Designing a minibinder against a Klosneuvirinae sulfhydryl oxidase

A phenylalanine sits in the middle of a largely helical surface on this sulfhydryl oxidase from Klosneuvirinae, flanked by nonpolar side chains and a polar rim. The binder is a three-helix protein of 64 residues. All structures and binding effects here come from computation, not experiment.

Target sequence: MRPEVWGPHAWIFLHSITMNYPDKPSNQDKKEMKDFFSSLKYVLPCDKCSKNLQKHMIKYPLTDNVLSSRDSLIRWLIDIHNEVNRDNNKPIYSYSTAKNKLENLYK

Starting binder: MEESRKLLSKMKRVVKKLIRSSKNKELIEDAIEFFEYILEYNFDEEIKELIASILKAIKAAAKK

Co-folded model of the target and the binder:
């Protein structure tokens, strides 16, 4: 399966997960979200994509600070998405531009 | 395999919460499309069953 077929659906889904994260997450919310993103390596339908995601998560680790708010989690995934797009010679977007696009889609 | 099973059941919970809180039909359709592509990938049968369970939960949550 080619990434250009499933990729757009996956990114909308993943960004929607971060958009739905609580503004003031509990410890349970943080653990649940960390476990969620840790599971992605088992479900991406592309071994190369899974390995690249893990590389980018090393560069942009999912830390307690990142998990401390919805805004920081959204920013984190946008940074990951931009790294993936850079690897594929696709456009990258600033945080504000990317978040505005997501807000239009999420609602 | 036990670690992957635990992580996938946690994924299912997160996805159910998202779908239940969303009124965005397009988001729900994108989630379904993504998991249908995952299910077509050549994973072992245990992972496929877990992914199919997640997809079933998405479709059930979307009806509510």
């Amino acid at each position: 399966m080619r990434p250009e077929v499933w990729g757009p659906h996956a990114w909308i889904f993943l960004h929607s997960i971060t958009m739905n994260y609580p503004d003031k997450p509990s410890n349970q919310d943080k653990k649940e979200m960390k476990d969620f993103f840790s599971s992605l390596k088992y479900v991406l339908p592309c071994d190369k994509c899974s390995k690249n995601l893990q590389k980018h998560m090393i560069k942009y680790p999912l830390t307690d600070n990142v998990l401390s708010s919805r805004d920081s989690l959204i920013r984190w995934l946008i940074d990951i998405h931009n790294e993936v797009n850079r690897d594929n010679n696709k456009p990258i977007y600033s945080y504000s531009t990317a978040k505005n696009k997501l807000e239009n889609l999420y609602k | 395999m036990e670690e992957s099973r635990k992580l996938l059941s946690k994924m299912k919970r997160v996805v159910k919460k998202l779908i239940r809180s969303s009124k965005n039909k397009e988001l729900i359709e994108d989630a379904i499309e993504f998991f249908e592509y995952i299910l077509e990938y050549n994973f072992d049968e245990e992972i496929k069953e877990l992914i199919a369970s997640i997809l079933k939960a998405i479709k059930a949550a979307a009806k509510k």

That phenylalanine is the target's Phe13, and the binder's first two helices meet over it. Each design makes substitutions in the template, the best binder so far, and is compared with it.

1. Q: Is the alanine 31 to isoleucine variant predicted to be the better binder? A: Yes, and it becomes the template. Position 31, in helix 2, rests against target Phe13 before and after. The larger, branched side chain probably fills the space beside the ring more completely.

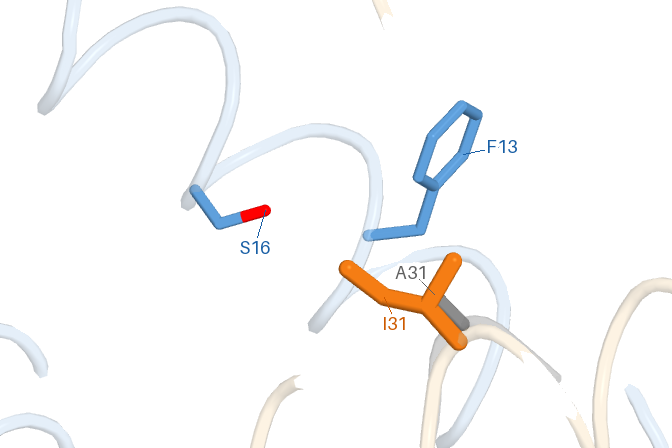
Alanine 31 to isoleucine near target Phe13 and Ser16, with the old side chain gray, the new one orange and target residues blue. In every panel, a dashed line is a polar contact in that particular model; some don't hold up in repeat predictions, and the text doesn't count them.

2. Q: If glutamate 3 to tryptophan, valine 14 to phenylalanine, lysine 17 to histidine and isoleucine 51 to phenylalanine were the only differences, would binding remain the same? A: No, it is predicted to fall sharply, and the binder cannot be placed reliably. In the template, Val14 nestles against target Ile17, Glu32 and Phe36, and Lys17 pairs with target Glu32. Crowding and a lost charge are plausible causes.

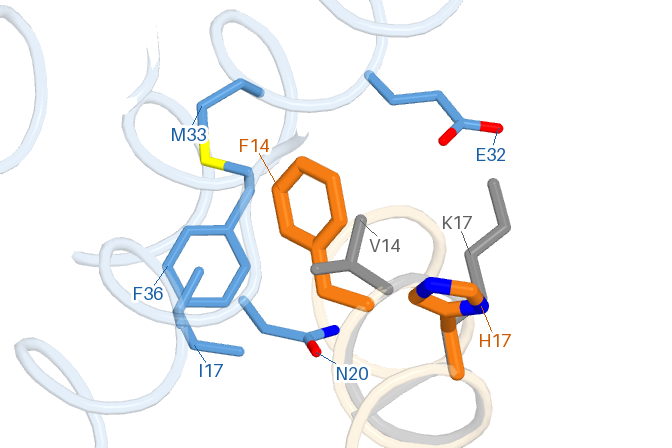
Valine 14 to phenylalanine and lysine 17 to histidine, laid onto the earlier pose, near target Ile17, Glu32 and Phe36.

3. Q: Do aspartate 30 to threonine, phenylalanine 34 to tyrosine, leucine 50 to alanine and isoleucine 51 to leucine improve, impair or maintain binding? A: They likely improve predicted binding, and all are kept. Thr30 adds target His9 to the Ile12 contact. Tyr34 keeps target His9, Ala10 and Phe13, reaches Trp6, and hydrogen-bonds to the Val43 backbone. In helix 3, position 50 stays off the target and position 51 loosens its contact. The credit cannot be divided.

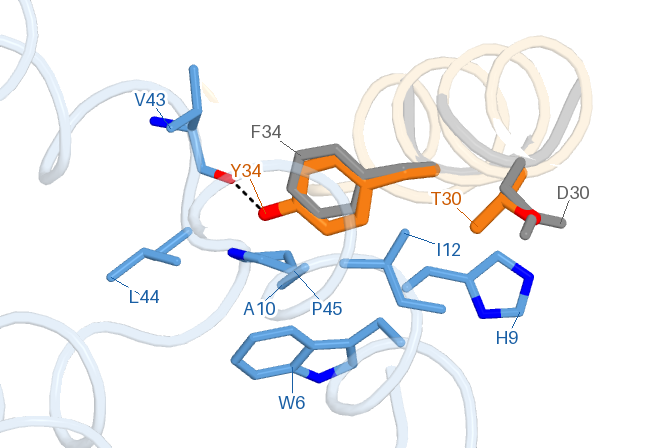
Phenylalanine 34 to tyrosine and aspartate 30 to threonine near target Trp6, His9, Ile12 and Val43.

4. Q: Is the variant with isoleucine 28 to leucine and tyrosine 34 to phenylalanine predicted to bind better? A: No, worse. Removing the hydroxyl at 34 removes the hydrogen bond to target Val43, and the Trp6 contact goes too. That may matter, but position 28, though off the interface, could affect the binder's own packing.

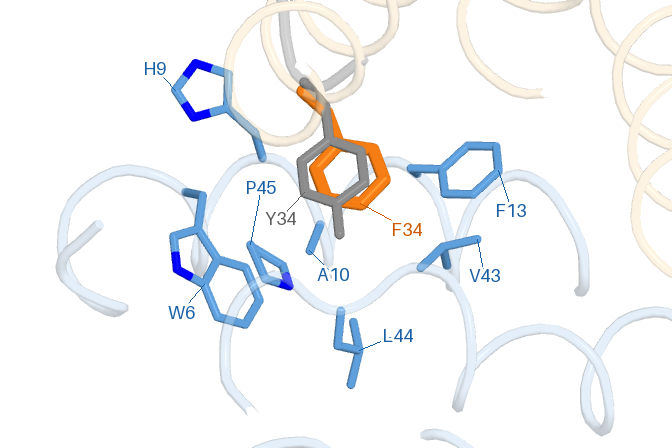
Tyrosine 34 to phenylalanine near target Trp6, His9, Phe13 and Val43.

5. Q: With only leucine 18 to phenylalanine and glutamate 40 to glutamine, would binding remain the same? A: Yes, it is predicted to stay about level, so the template stands. Phe18, in helix 1, covers target Ser16, Ile17 and Asn20 as leucine does, suggesting room for a ring but little reward. Either residue at 40 only grazes target Met1.

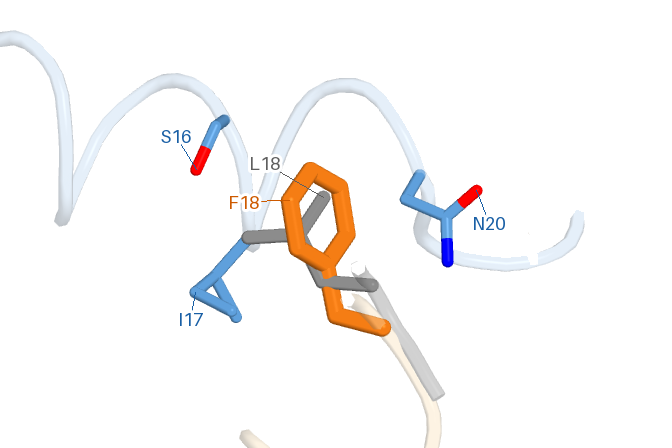
Leucine 18 to phenylalanine near target Ser16, Ile17 and Asn20.

6. Q: Do arginine 5 to glutamate, glutamate 33 to lysine, tyrosine 34 to phenylalanine and isoleucine 38 to methionine improve, impair or maintain binding? A: They likely improve predicted binding, giving a new template. Lys33 lies against target His9 where glutamate made a hydrogen bond, Met38 keeps isoleucine's contacts with target Val43 and Pro45, and position 5 makes no lasting contact. Phe34 again gives up the hydrogen bond, which therefore seems dispensable in this setting. The contacts do not explain the gain.

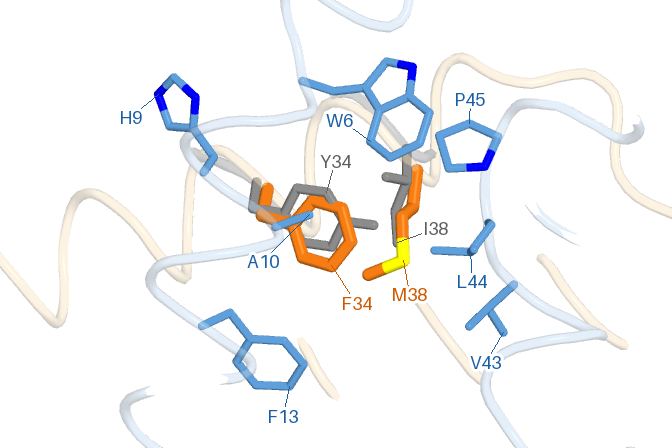
Tyrosine 34 to phenylalanine and isoleucine 38 to methionine near target Phe13, Val43 and Pro45.

7. Q: Is the variant with isoleucine 31 to methionine and phenylalanine 34 to methionine predicted to bind better? A: No, far worse. Met31 still touches target Phe13, but Met34 leaves it while reaching Trp6 and Pro45. Flexible chains may enclose the target's ring less well than a branched side chain and an aromatic partner.

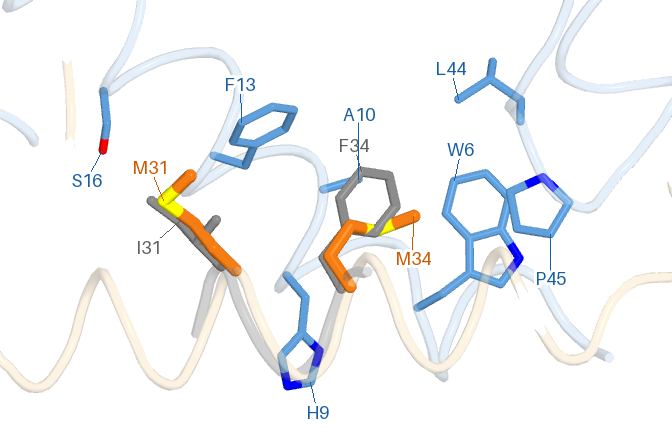
Phenylalanine 34 and isoleucine 31 to methionine near target Trp6, Phe13 and Pro45.

8. Q: With glutamate 3 to tryptophan, leucine 18 to tryptophan, isoleucine 31 to leucine and tyrosine 37 to isoleucine, would binding remain the same? A: No, a steep drop is predicted, with no trustworthy placement. The template's Tyr37, in helix 2, spreads across target Met1, Val5, Trp6 and His9, a span isoleucine probably cannot cover. The other substitutions may share the blame.

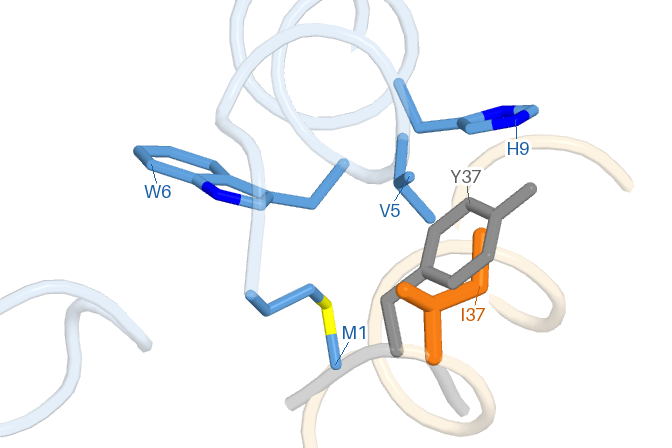
Tyrosine 37 to isoleucine near target Met1, Val5, Trp6 and His9.

9. Q: Do glutamate 3 to lysine, leucine 7 to phenylalanine, phenylalanine 35 to histidine and glutamate 40 to aspartate improve, impair or maintain binding? A: They likely impair predicted binding severely. Leu7, in helix 1, lies along target Asp35, Ser38, Ser39 and Tyr42, whereas Phe7 retains only Ser39. His35 still meets target Phe13, but is a more polar neighbor and may suit it less. Positions 3 and 40 draw back from target Tyr42 and Met1, respectively.

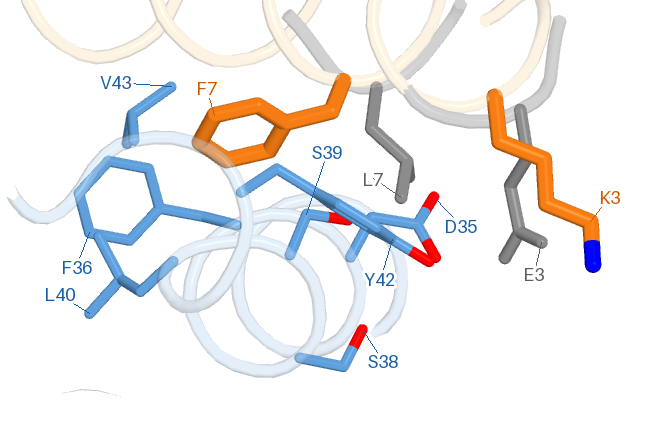
Leucine 7 to phenylalanine and glutamate 3 to lysine near target Asp35, Ser38, Ser39 and Tyr42.

10. Q: Is the variant with lysine 6 to arginine and alanine 60 to glutamate predicted to bind better? A: Yes, and both are carried forward. Arg6, in helix 1, comes near the like charge of target Lys31, and Glu60 stays off the target, so neither explains the gain directly. The benefit may come through binder Glu3, which now forms a salt bridge with target Lys41 and a hydrogen bond with Tyr42.

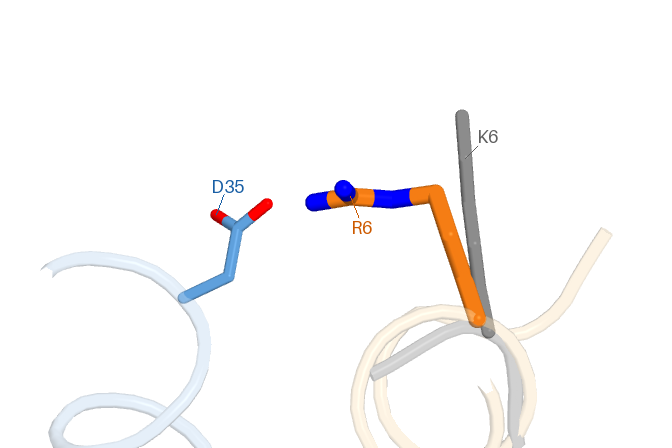
Lysine 6 to arginine near target Asp35.

11. Q: With only leucine 18 to asparagine and leucine 27 to alanine, would binding remain the same? A: No, it is predicted to decrease. Asn18 hydrogen-bonds to target Ser16 and Asn20 but loses Tyr106, while position 27, in helix 2, trades target Ser16 for Tyr106. Binder Glu3 loses its salt bridge. The new hydrogen bonds may not repay the loss of two leucines' nonpolar surface.

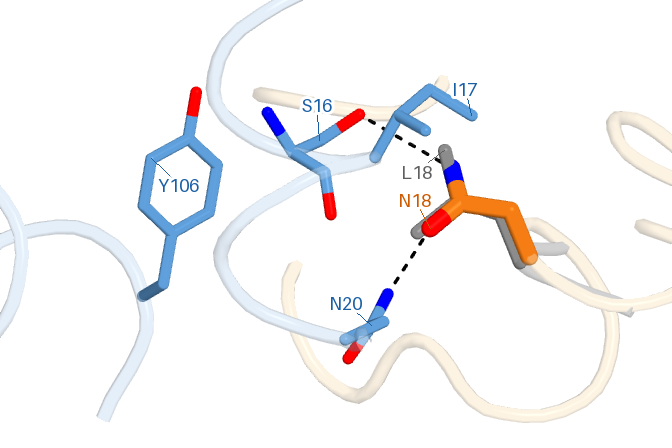
Leucine 18 to asparagine near target Ser16, Ile17, Asn20 and Tyr106.

12. Q: Do leucine 27 to isoleucine and alanine 57 to leucine improve, impair or maintain binding? A: They likely impair predicted binding. Ile27 moves from target Ser16 to Leu105 and Tyr106, and binder Glu3 loses its salt bridge. Leu57 has no lasting target contact, though its bulk could disturb the helix bundle.

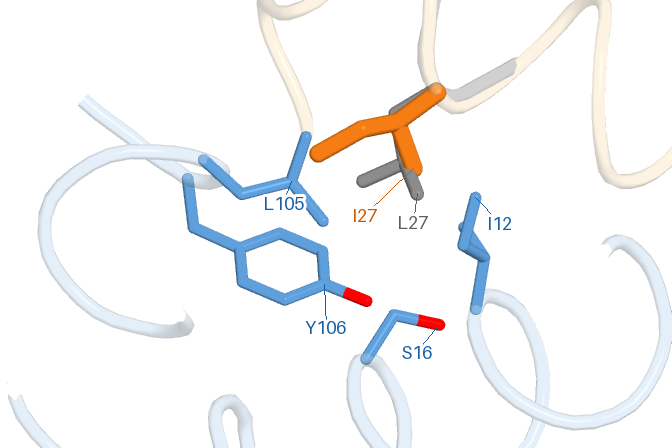
Leucine 27 to isoleucine near target Ser16, Leu105 and Tyr106.

13. Q: Is the variant with glutamate 49 to lysine and alanine 62 to tyrosine predicted to bind better? A: No, worse. Both positions lie in helix 3, away from the target, and the unchanged contacts offer no explanation.

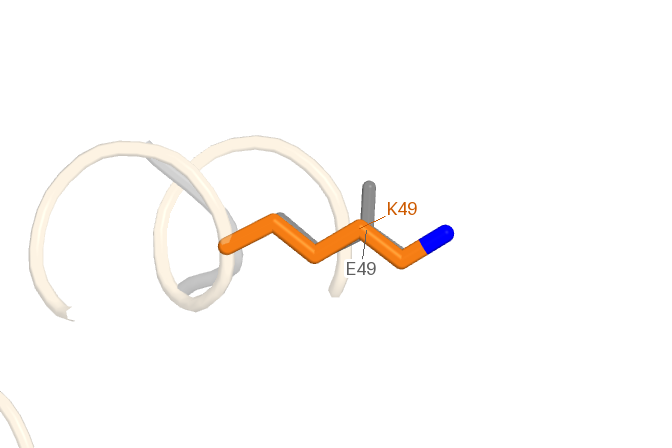
Glutamate 49 to lysine, with no target residue close enough to draw.

14. Q: With leucine 8 to phenylalanine, methionine 11 to phenylalanine, serine 21 to tyrosine and leucine 51 to isoleucine, would binding remain the same? A: No, it is predicted to fall greatly. In helix 1, Phe8 adds target Ser39 to Val43, and Phe11 adds target Phe13, Leu40 and Val43 to Phe36. Position 51 keeps target Val43. However, Tyr21 loses serine's hydrogen bond to target Asn20, and binder Glu3 loses its partners. The rings may wedge the helix out of position.

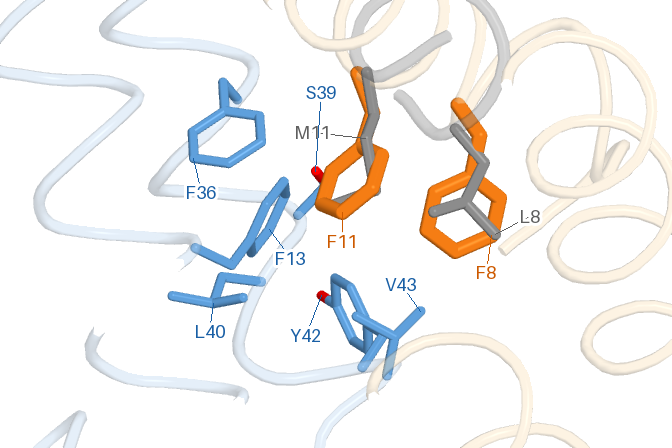
Methionine 11 and leucine 8 to phenylalanine near target Phe13, Phe36, Ser39 and Val43.

15. Q: Do glutamate 2 to serine and leucine 27 to isoleucine improve, impair or maintain binding? A: They likely improve predicted binding, and this becomes the template. Position 2, just before helix 1, stays off the target. Ile27 shifts from target Ser16 to the more hydrophobic Leu105 and Tyr106, as in design 12, but binder Glu3 keeps its salt bridge. The opposite outcomes suggest that the accompanying substitution matters.

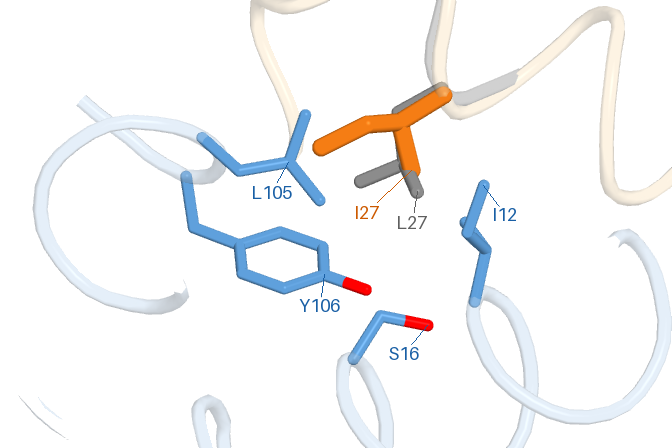
Leucine 27 to isoleucine near target Ile12, Ser16, Leu105 and Tyr106.

16. Q: Is the methionine 38 to tryptophan variant predicted to be the better binder? A: No, far worse. Trp38 keeps target Val43 and Pro45, adds Leu44, and hydrogen-bonds to the Val43 backbone, yet binder Glu3 loses target Lys41 and Tyr42. This lone substitution suggests that the bulky ring fits only by shifting the interface.

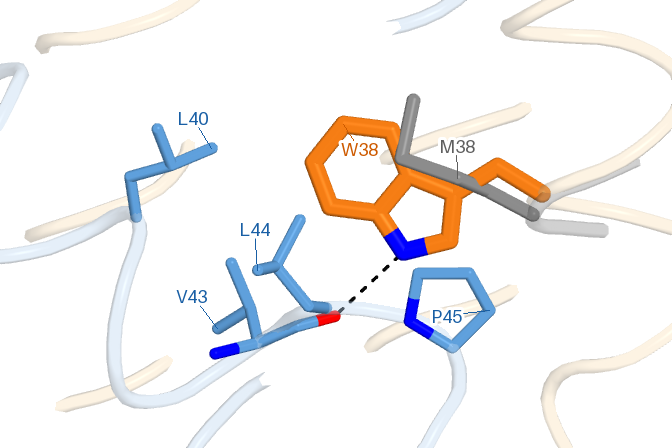
Methionine 38 to tryptophan near target Val43, Leu44 and Pro45.

17. Q: With methionine 11 to leucine, arginine 13 to aspartate, leucine 18 to asparagine and isoleucine 31 to arginine, would binding remain the same? A: No, a large decrease is predicted, and the binding position is uncertain. Arg31 would put a charge against target Phe13, and Asp13 would approach the like charge of target Glu32. Both are plausibly costly, and the contacts of binder Met11 and Leu18 are altered as well.

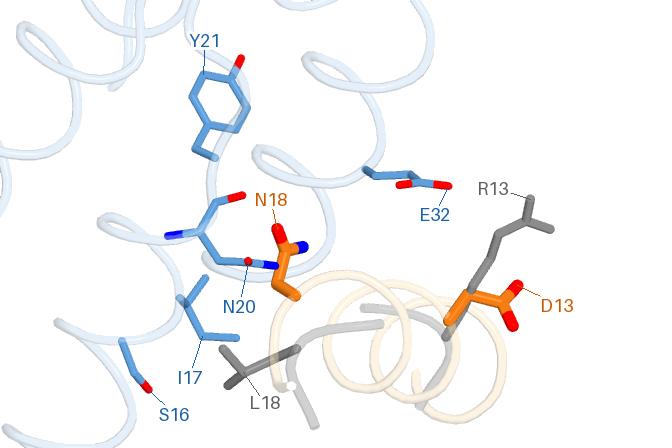
Leucine 18 to asparagine and arginine 13 to aspartate, laid onto the earlier pose, near target Ser16, Asn20 and Glu32.

18. Q: Do serine 21 to glycine and isoleucine 47 to alanine improve, impair or maintain binding? A: They likely impair predicted binding greatly. Gly21 loses the hydrogen bond to target Asn20, Ala47 in helix 3 loses a faint contact with target Val43, and binder Glu3 disengages. Both substitutions could also loosen the fold, since glycine favors helices poorly and alanine fills little space.

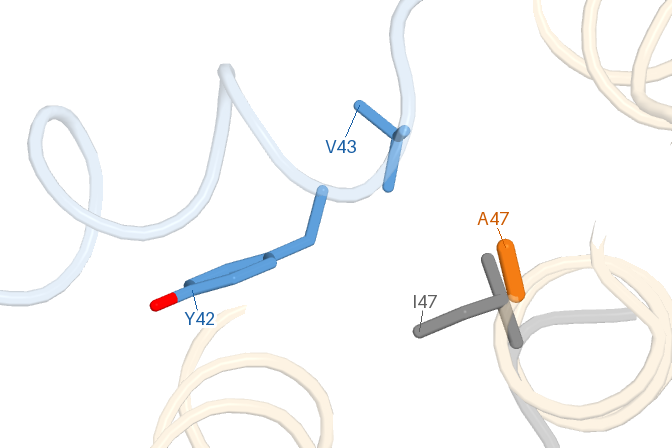
Isoleucine 47 to alanine near target Tyr42 and Val43.

19. Q: Is the variant with glutamate 3 to tyrosine, lysine 10 to tyrosine, arginine 13 to isoleucine and phenylalanine 43 to isoleucine predicted to bind better? A: No, far worse. Tyr3 loses glutamate's bonds to target Lys41 and Tyr42. Ile43, in the loop after helix 2, gives up phenylalanine's hold on target Val43, Leu44 and Pro45. Tyr10 and Ile13 touch target Asp35 and Glu32, respectively, without complementary charges. New polar bonds elsewhere apparently do not compensate.

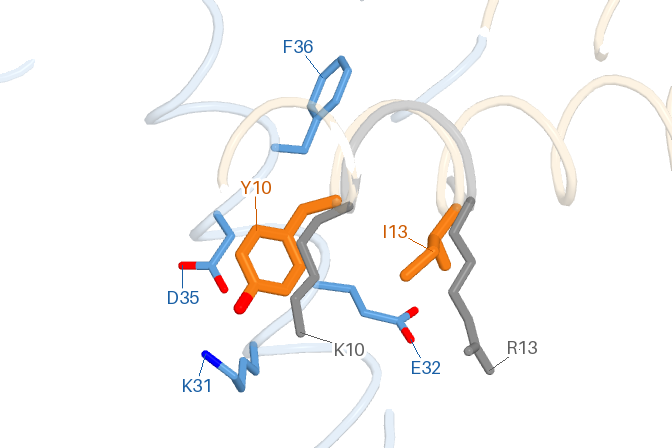
Lysine 10 to tyrosine and arginine 13 to isoleucine near target Lys31, Glu32 and Asp35.

The best binder is design 15, which carries forward designs 1, 3, 6 and 10. It is predicted to bind far better than the starting design, with a confidently modelled interface.

Final binder: MSESERLLSKMKRVVKKLIRSSKNKEIIETIIKFFEYMLEYNFDEEIKEALASILKAIKEAAKK

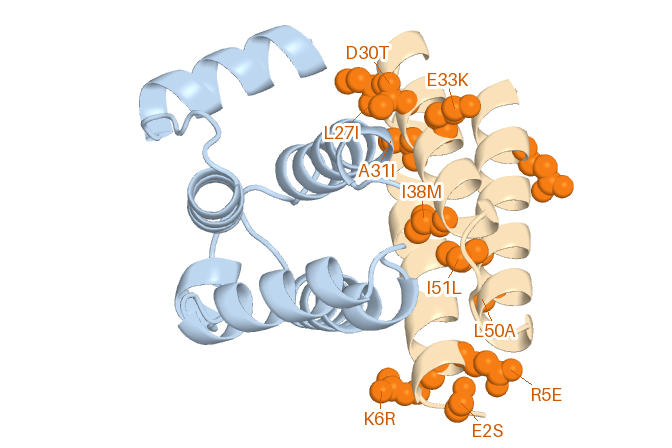
The final complex, with the target pale blue, the binder pale orange and side chains that differ from the start as orange spheres.

The predictions favor a close-fitting nonpolar center. Binder Ile31, Phe34, Phe35 and Val15 surround target Phe13, with isoleucine over alanine at 31 the one isolated gain. Aromatic side chains suit positions 34, 37 and 43, while the favored designs keep aliphatic ones at 7, 8, 11, 14, 27 and 38. Position 18 appears to accept leucine or phenylalanine.

At the rim, the predictions favor binder Glu3 against target Lys41 and Tyr42, binder Lys17 against target Glu32, and binder Ser21 against target Asn20. They disfavor tryptophan at 38 and, less certainly because those substitutions come in groups, extra rings at 7, 8, 11 and 14, polar residues beside target Phe13, and a smaller side chain at 47. Added contacts alone do not ensure better predicted binding, particularly when the existing ones are displaced.